A nanobody against a bacterial pyridoxamine 5'-phosphate oxidase domain protein

The target is a bacterial pyridoxamine 5'-phosphate oxidase N-terminal domain-containing protein. Its sequence, which may cover just one domain, is: MPLSPDVRALLEEPNFAHLATLMPDGSPHSAPVWVGVEGDRILIATGDGSLKGKNTKRDPRVSLSVVAMDNPYREAQLRGRVVERRPDPKLEVIDRISRKYTGKEFSMRGNPEQRVVLVIEVERARYTVLPFRHALPKHG

The binder is a 114-residue nanobody that starts as: QVQLVESGGGLVQVGGSLRLSCVVSGSTFNSYAIGWYRQAPGKRREMVADIYSSGYTNYAGSVKGRFTISRDNAKKTSYLQMNNVKPEDTGVYYCRLGWTDKYWGQGTQVTVSS

Predicted structure:
């Protein structure tokens, strides 16, 4: 489906997405991930043998929740499926994603032949800006 | 078919400025990121700047503060404004549509002379 401008902005900005996948017994698993956006599809670079790699190979259904780093009440909820598993043996996709989040190439260069990009087609999306102010603790 | 054509390259003195253009045809431009890359002789092609469809930009550390990427969706064009150029900016500059290897321009040469 086409991504709305608001959903697209959340995904293109360096926000964490929380990817849900299905375990072999059908129970949910959730983990924070980096994302890229290509057209109307979401890119997640991972190891092919990772838990999210294995889960999505068996069952392609996924969901994502995203909150903005600068406003945790600007949020999106997405449901979709993995429609392509693109090899990334030269680490080109993960390096471009890493630069978005950290300003540097991806630091974990081991096992590049096991790197894949999960390409996610979005089937449902909801964007919301909740009317709250967040109290953020100082960390230093 | 998708085509990307870079222009605006040439000779520029150290500390000078140059503006590169990338015109995209045959594609849905508005929903795709545009990247600028460069390749110096004997080196790998490296990312210089990205601009996403939302307007979010990202720069390589070596060009941050000196280069500015922009896009004009109506003209299906991306621009790379190069200011305060240095000898290490010499190379062939390519634009790229999206995140795959399918859609690259032919490149435009930038040569920085002292």
């Amino acid at each position: 489906m086409p991504l709305s401008p608001d959903v697209r902005a959340l995904l293109e900005e360096p926000n964490f997405a929380h990817l849900a996948t299905l375990m072999p017994d059908g129970s949910p698993h959730s983990a924070p991930v980096w994302v890229g956006v290509e057209g109307d599809r979401i890119l997640i670079a991972t190891g092919d043998g990772s838990l999210k790699g294995k889960n999505t190979k068996r069952d392609p259904r996924v969901s994502l929740s995203v909150v903005a780093m600068d406003n945790p009440y600007r949020e999106a909820q997405l449901r979709g499926r993995v429609v392509e598993r693109r090899p990334d043996p030269k680490l080109e996709v993960i390096d471009r994603i890493s630069r978005k989040y950290t300003g540097k190439e991806f630091s974990m260069r081991g096992n590049p032949e096991q790197r894949v990009v999960l390409v996610i087609e979005v089937e449902r999306a909801r964007y919301t800006v909740l009317p709250f102010r967040h109290a953020l603790p100082k960390h230093g | 078919q998708v085509q990307l054509v870079e222009s605006g390259g040439g000779l520029v003195q150290v500390g000078g400025s140059l503006r590169l253009s990338c015109v995209v045809s045959g594609s849905t431009f508005n929903s795709y990121a545009i990247g600028w890359y460069r390749q110096a002789p004997g080196k790998r092609r490296e990312m210089v700047a990205d601009i996403y469809s939302s307007g979010y930009t990202n720069y390589a550390g070596s060009v941050k503060g000196r280069f500015t990427i922009s896009r004009d969706n109506a003209k299906k064009t991306s621009y790379l404004q190069m200011n305060n150029v240095k000898p290490e900016d010499t190379g062939v500059y390519y634009c790229r549509l999206g995140w795959t290897d399918k859609y690259w321009g032919q490149g435009t040469q930038v040569t920085v002379s002292s």

Numbering runs sequentially along each chain and follows no antibody scheme. The site on the target includes helical residues around Arg8 and Glu12, a strand and loop from Val35 to Gly39, nearby Leu43, and a helical stretch from Glu92 to Lys100. Both chains have an Arg96.

All structures and outcomes described here are computed, not measured, and come from assessing the predicted interface. Each candidate is built on the best design so far, the incumbent, and replaces it only if predicted to bind better.

The first candidate pairs S31T with N58V, and predicted binding improves. In CDR1, Ser31 makes a backbone hydrogen bond to target Arg8 and rests against Gly39; Thr31 rests against both and bonds backbone to backbone with Gly39. In CDR2, Val58 trades Asn58's hydrogen bond to the backbone of target Arg99 for packing against Arg99 and Lys100. The aliphatic stems of these basic residues may suit small branched neighbours, though neither substitution can be credited alone. Both carry forward.

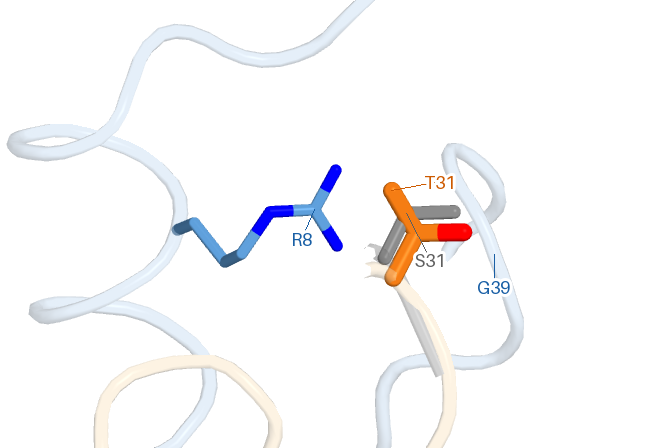
S31T beside target Arg8 and Gly39, with the old side chain gray, the new one orange and target residues blue. These views use one predicted model apiece and draw its polar contacts as dashes; the description keeps to bonds found in a majority of the models.

The Y32M variant is predicted to keep about the binding strength of the incumbent. Tyr32 in CDR1 lies against target Glu38 and Gly39, whereas Met32 finds no lasting partner, which suggests that the ring's contacts add little. A tie leaves Tyr32 in place.

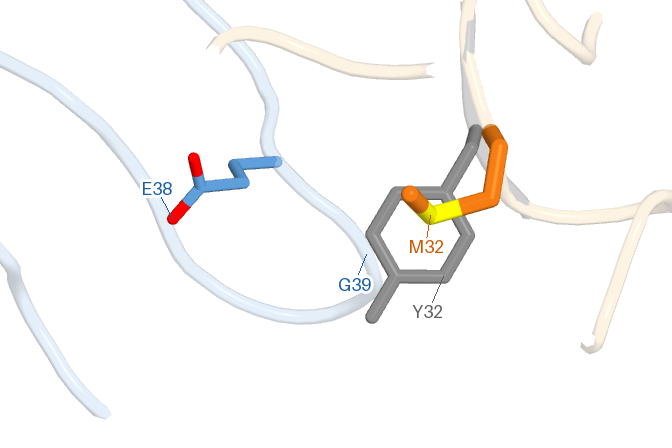
Y32M with target Glu38 and Gly39.

The outcome of S53Q is a loss in modelled binding. Ser53 in CDR2 hydrogen-bonds to target Glu12 through both backbone and side chain. The longer glutamine gives up these bonds to hydrogen-bond and pack with target Arg8, while binder Thr31 loses its own Arg8 packing. Arg8 seems a poor exchange for Glu12.

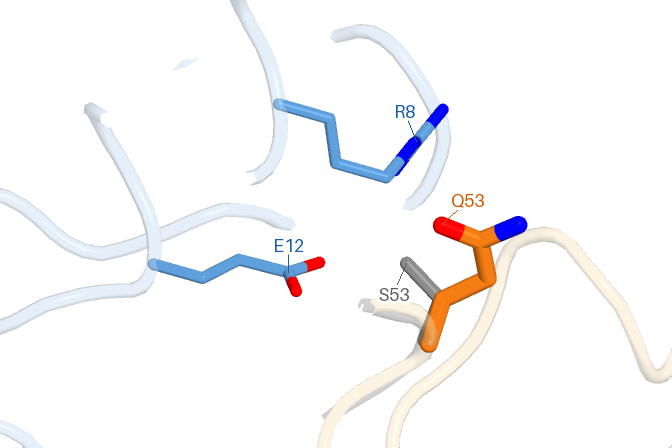
S53Q with target Arg8 and Glu12.

Introducing S53H and S54T together sharply lowers predicted affinity. Both CDR2 serines hydrogen-bond to target Glu12, and Ser54 also touches Ala9. The variant cannot be placed on the target with confidence, so its contacts are unknown. Extra bulk may spoil the fit around Glu12, but either substitution could be responsible.

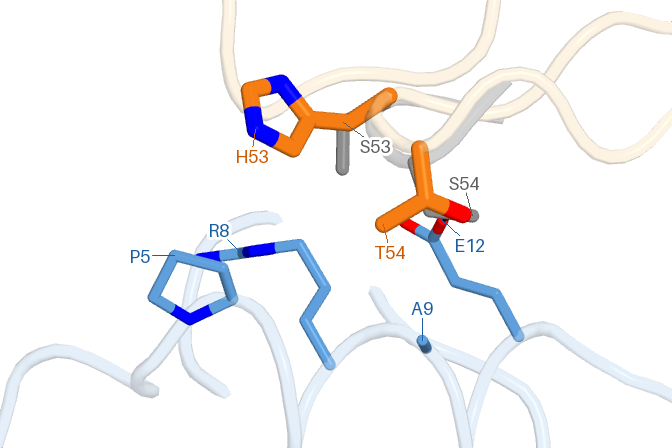
S53H and S54T with target Pro5, Arg8, Ala9 and Glu12.

Against the incumbent, W99M likely ties on predicted binding. Trp99 in CDR3 spreads over target Gly36, Glu38, Leu43, Val93, Arg96 and Ile97 and hydrogen-bonds to the Val37 backbone. Methionine retains the packing with Leu43, Arg96 and Ile97 and makes a backbone hydrogen bond to Glu38. Meanwhile, binder Thr100 picks up target Glu38 and Leu43, and binder Asp101 no longer sits near the like charge of target Glu92. These adjustments may offset the missing ring. Trp99 stays.

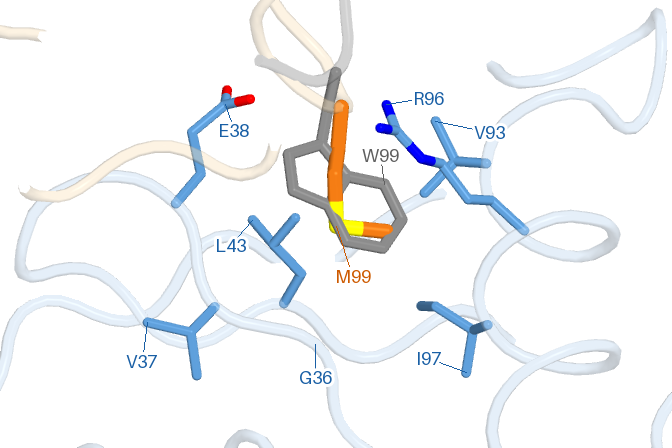
W99M among target Gly36, Val37, Glu38, Leu43, Val93, Arg96 and Ile97.

Next comes R96D, and computed binding worsens greatly. The binder's Arg96, in CDR3, forms a salt bridge with target Glu92 but lies close to the target's own Arg96. Aspartate turns that repulsion into a salt bridge and gives up Glu92. The original bridge may matter more, or another acid may be unwelcome so near Glu92.

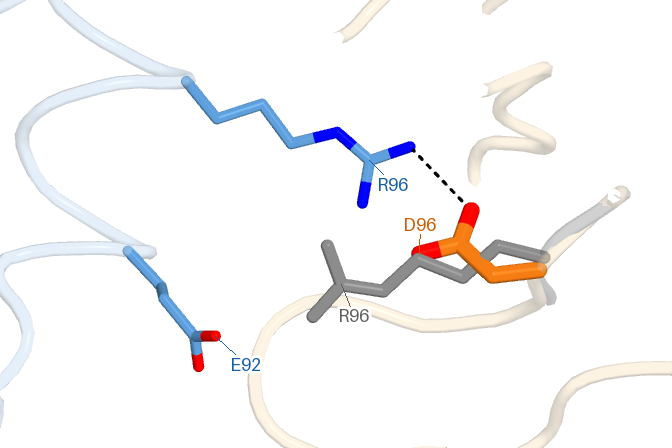
Binder R96D with target Glu92 and Arg96.

The modelled interaction of the S53T variant loses strength against the incumbent. Threonine preserves serine's hydrogen bonds to target Glu12, and binder Trp99 even gains a backbone hydrogen bond to target Glu38. The contacts do not explain the loss; perhaps the added methyl group fits poorly.

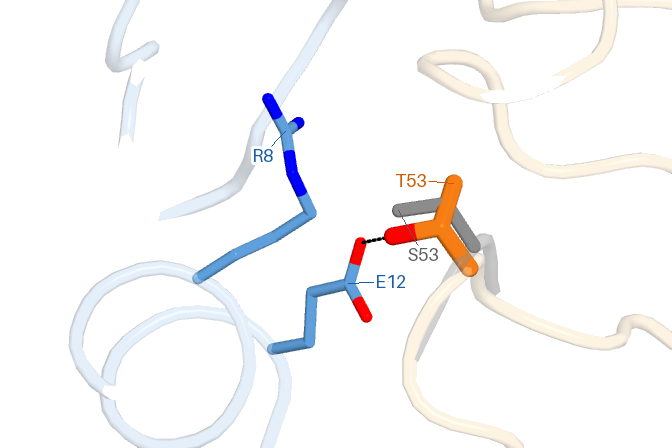
S53T with target Arg8 and Glu12.

For Y52W, the predicted outcome is better engagement of the target. Tyr52 in CDR2 lies against target Glu12 and Lys100, and the larger tryptophan keeps both while reaching Gly36. Next door, binder Ser53 gains a hydrogen bond to target Arg8, and Ser54 settles against Glu12. The broader ring plausibly fills space and seats the whole loop more snugly. Trp52 joins the incumbent.

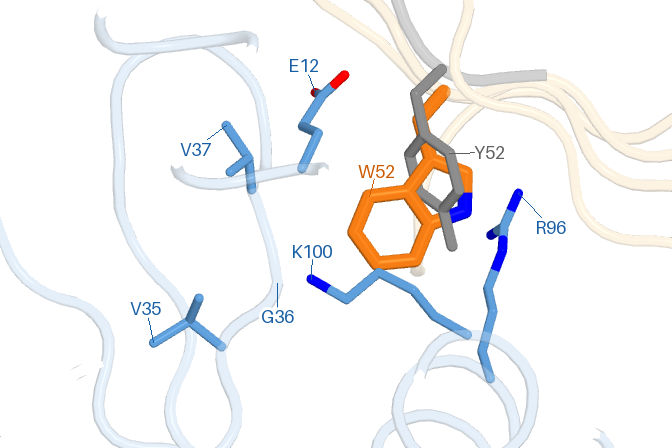
Y52W among target Glu12, Val35, Gly36, Val37, Arg96 and Lys100.

Putting G98D into the binder lowers its expected affinity. Gly98 in CDR3 makes a backbone hydrogen bond to target Arg96, which aspartate keeps and supplements with a salt bridge. Binder Trp52 also reaches target Val37, and binder Asp101 pairs with target Lys90. However, the contacts just gained by Ser53 and Ser54 disappear, so accommodating a side chain here may shift CDR2.

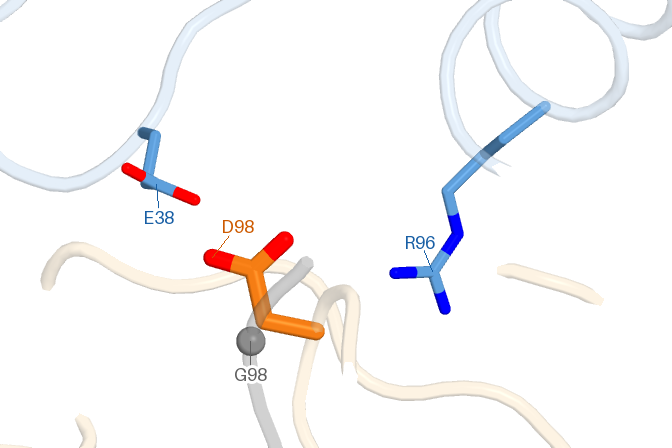
G98D with target Glu38 and Arg96.

Against the incumbent, T31S with V58N is predicted to lose heavily on binding. This pair restores the starting residues while keeping Trp52. Ser31 holds on to target Gly39 but loses the Arg8 packing, and Asn58 only grazes target Arg99 and Lys100. The result supports the value of the earlier packing, again without separating the positions.

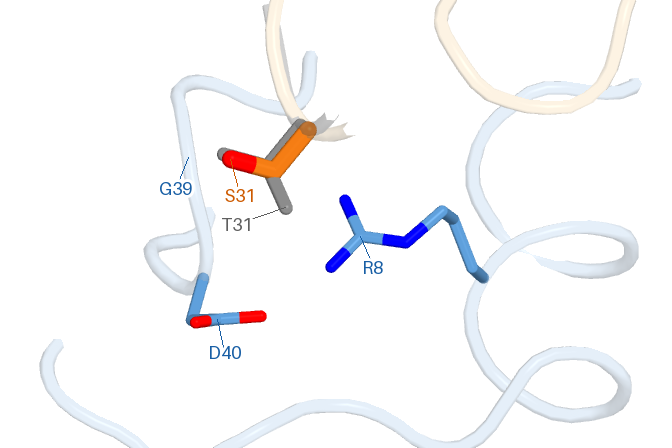
T31S with target Arg8, Gly39 and Asp40.

With T31A and G55L together, predicted binding worsens. Ala31 keeps threonine's contacts with target Gly39 but no longer meets Arg8. In CDR2, Gly55 only brushes target Glu12, and leucine finds no stable contact. The cost could come from the lost packing, from replacing a flexible loop glycine, or from both.

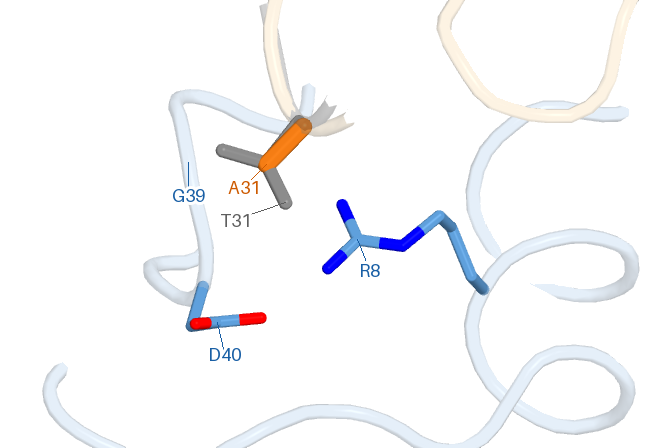
T31A with target Arg8, Gly39 and Asp40.

The S53E variant makes a far weaker modelled interaction than the incumbent. Where serine hydrogen-bonds to target Arg8 and Glu12, glutamate packs and forms a salt bridge with Arg8. It keeps the backbone bond to Glu12 but brings a negative charge beside that acid. Binder Thr31 also loses its packing against target Arg8 and Gly39, as does Tyr32 against Gly39. Repulsion and a disturbed CDR1 probably outweigh the new bridge.

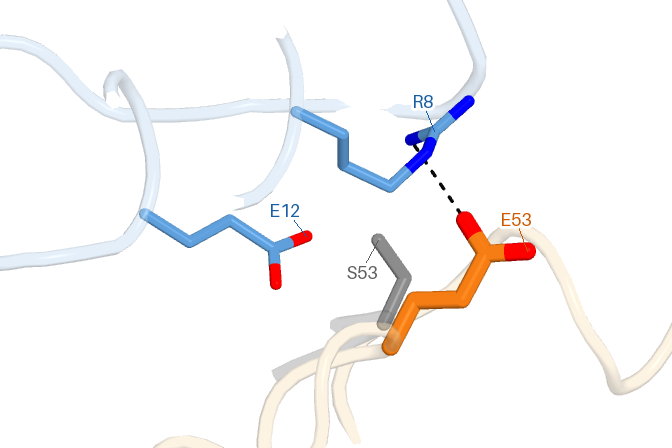
S53E with target Arg8 and Glu12.

The outcome of D50F is a large loss in predicted binding. Asp50 in CDR2 forms a salt bridge with target Arg96, which a bulky, uncharged phenylalanine cannot supply. No reliable bound arrangement emerges for the variant, consistent with an important role for the aspartate.

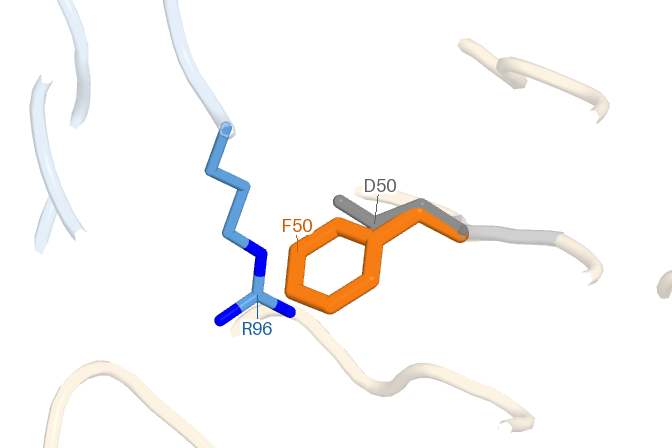
D50F, laid onto the earlier design's pose, with target Arg96.

Introducing T31Y lowers computed affinity. Like threonine, tyrosine lies against target Arg8 and Gly39 and keeps the backbone hydrogen bond to Gly39. The contacts leave the loss unexplained, though a compact side chain may simply fit better.

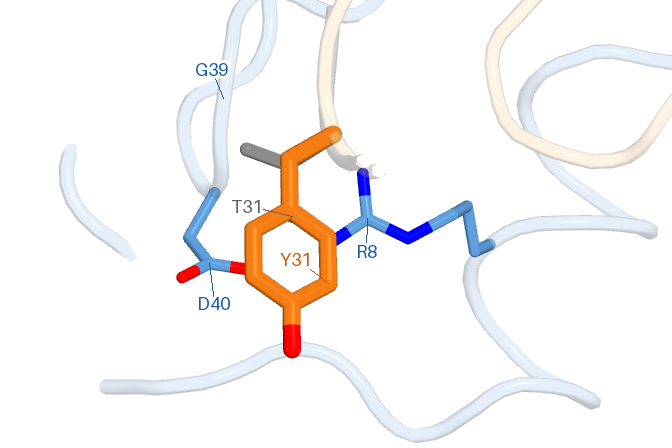
T31Y with target Arg8, Gly39 and Asp40.

Compared with the incumbent, D50E loses by a wide margin on predicted binding. The salt bridge to target Arg96 survives, but binder Val58 no longer rests against target Lys100. Charge alone appears insufficient: glutamate's extra methylene may push this face of the binder out of register.

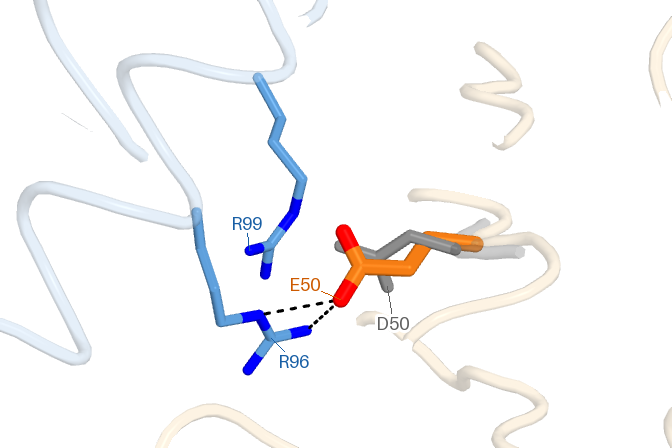
D50E with target Arg96 and Arg99.

The next substitution is A33I, and modelled binding improves. Ala33 in CDR1 scarcely reaches target Arg96, whereas isoleucine packs against it, and binder Trp99 gains packing with target Val37. The larger hydrophobic group probably fills a gap along the arginine's stem. Ile33 carries forward.

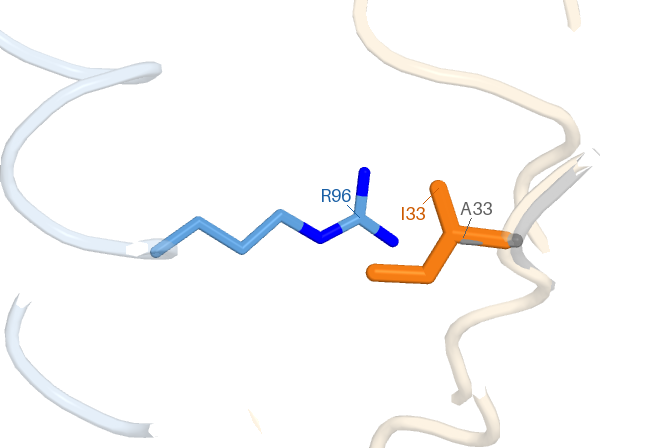
A33I with target Arg96.

The I33E variant is predicted to lose much of the incumbent's binding strength. Glutamate replaces the packing against target Arg96 with a salt bridge. Binder Asp50 stops packing against that arginine, Ser53 loses its bond to target Arg8, and Ser54 its packing with Glu12. A second acid may compete with Asp50 where a nonpolar neighbour complements it.

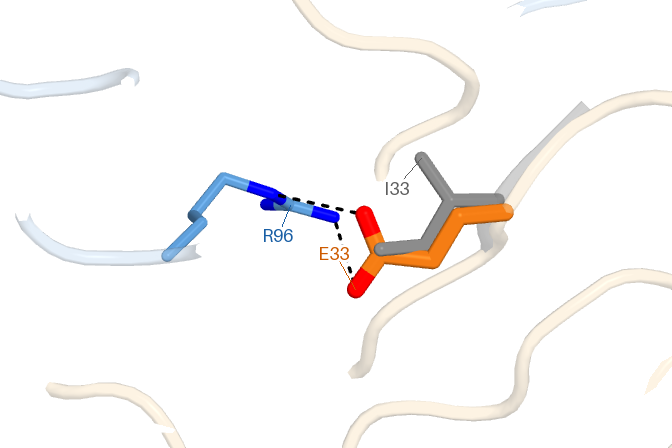
I33E with target Arg96.

The best design overall carries S31T, A33I, Y52W and N58V, and is predicted to bind far better than the start. Its sequence is: QVQLVESGGGLVQVGGSLRLSCVVSGSTFNTYIIGWYRQAPGKRREMVADIWSSGYTVYAGSVKGRFTISRDNAKKTSYLQMNNVKPEDTGVYYCRLGWTDKYWGQGTQVTVSS

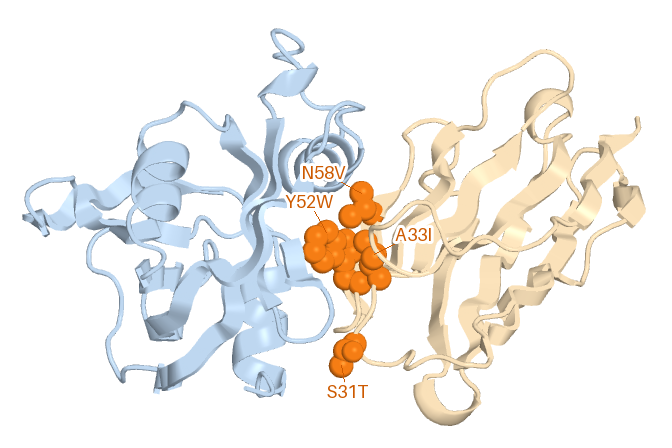
The final complex, with the target pale blue, the binder pale orange and side chains that differ from the start as orange spheres.

The predictions favor a binder that surrounds target Arg96 with complementary partners: a short acid at position 50, a branched hydrophobic side chain at 33, and the backbone of a glycine at 98. Around target Glu12, they favor a broad aromatic ring at 52 and small hydrogen-bonding serines at 53 and 54, although 54 is never varied alone. Compact, branched Thr31 and Val58 are favored as a pair, packing against target Arg8 and Gly39 and against Arg99 and Lys100, respectively. The binder's Arg96 is worth keeping opposite target Glu92. Position 99 covers the hydrophobic patch at target Leu43 and Ile97 with either tryptophan or methionine, and position 32 also tolerates methionine.

The predictions disfavor enlarging Ser53, lengthening or removing the acid at 50, and placing a large ring at 31. They also disfavor adding acids merely because a target arginine is near. At binder positions 33, 53, 96 and 98, each new salt bridge comes with lost contacts and weaker predicted binding. On this surface, the modelled gains come with closer packing that leaves the polar contacts to target Glu12 and Arg96 intact.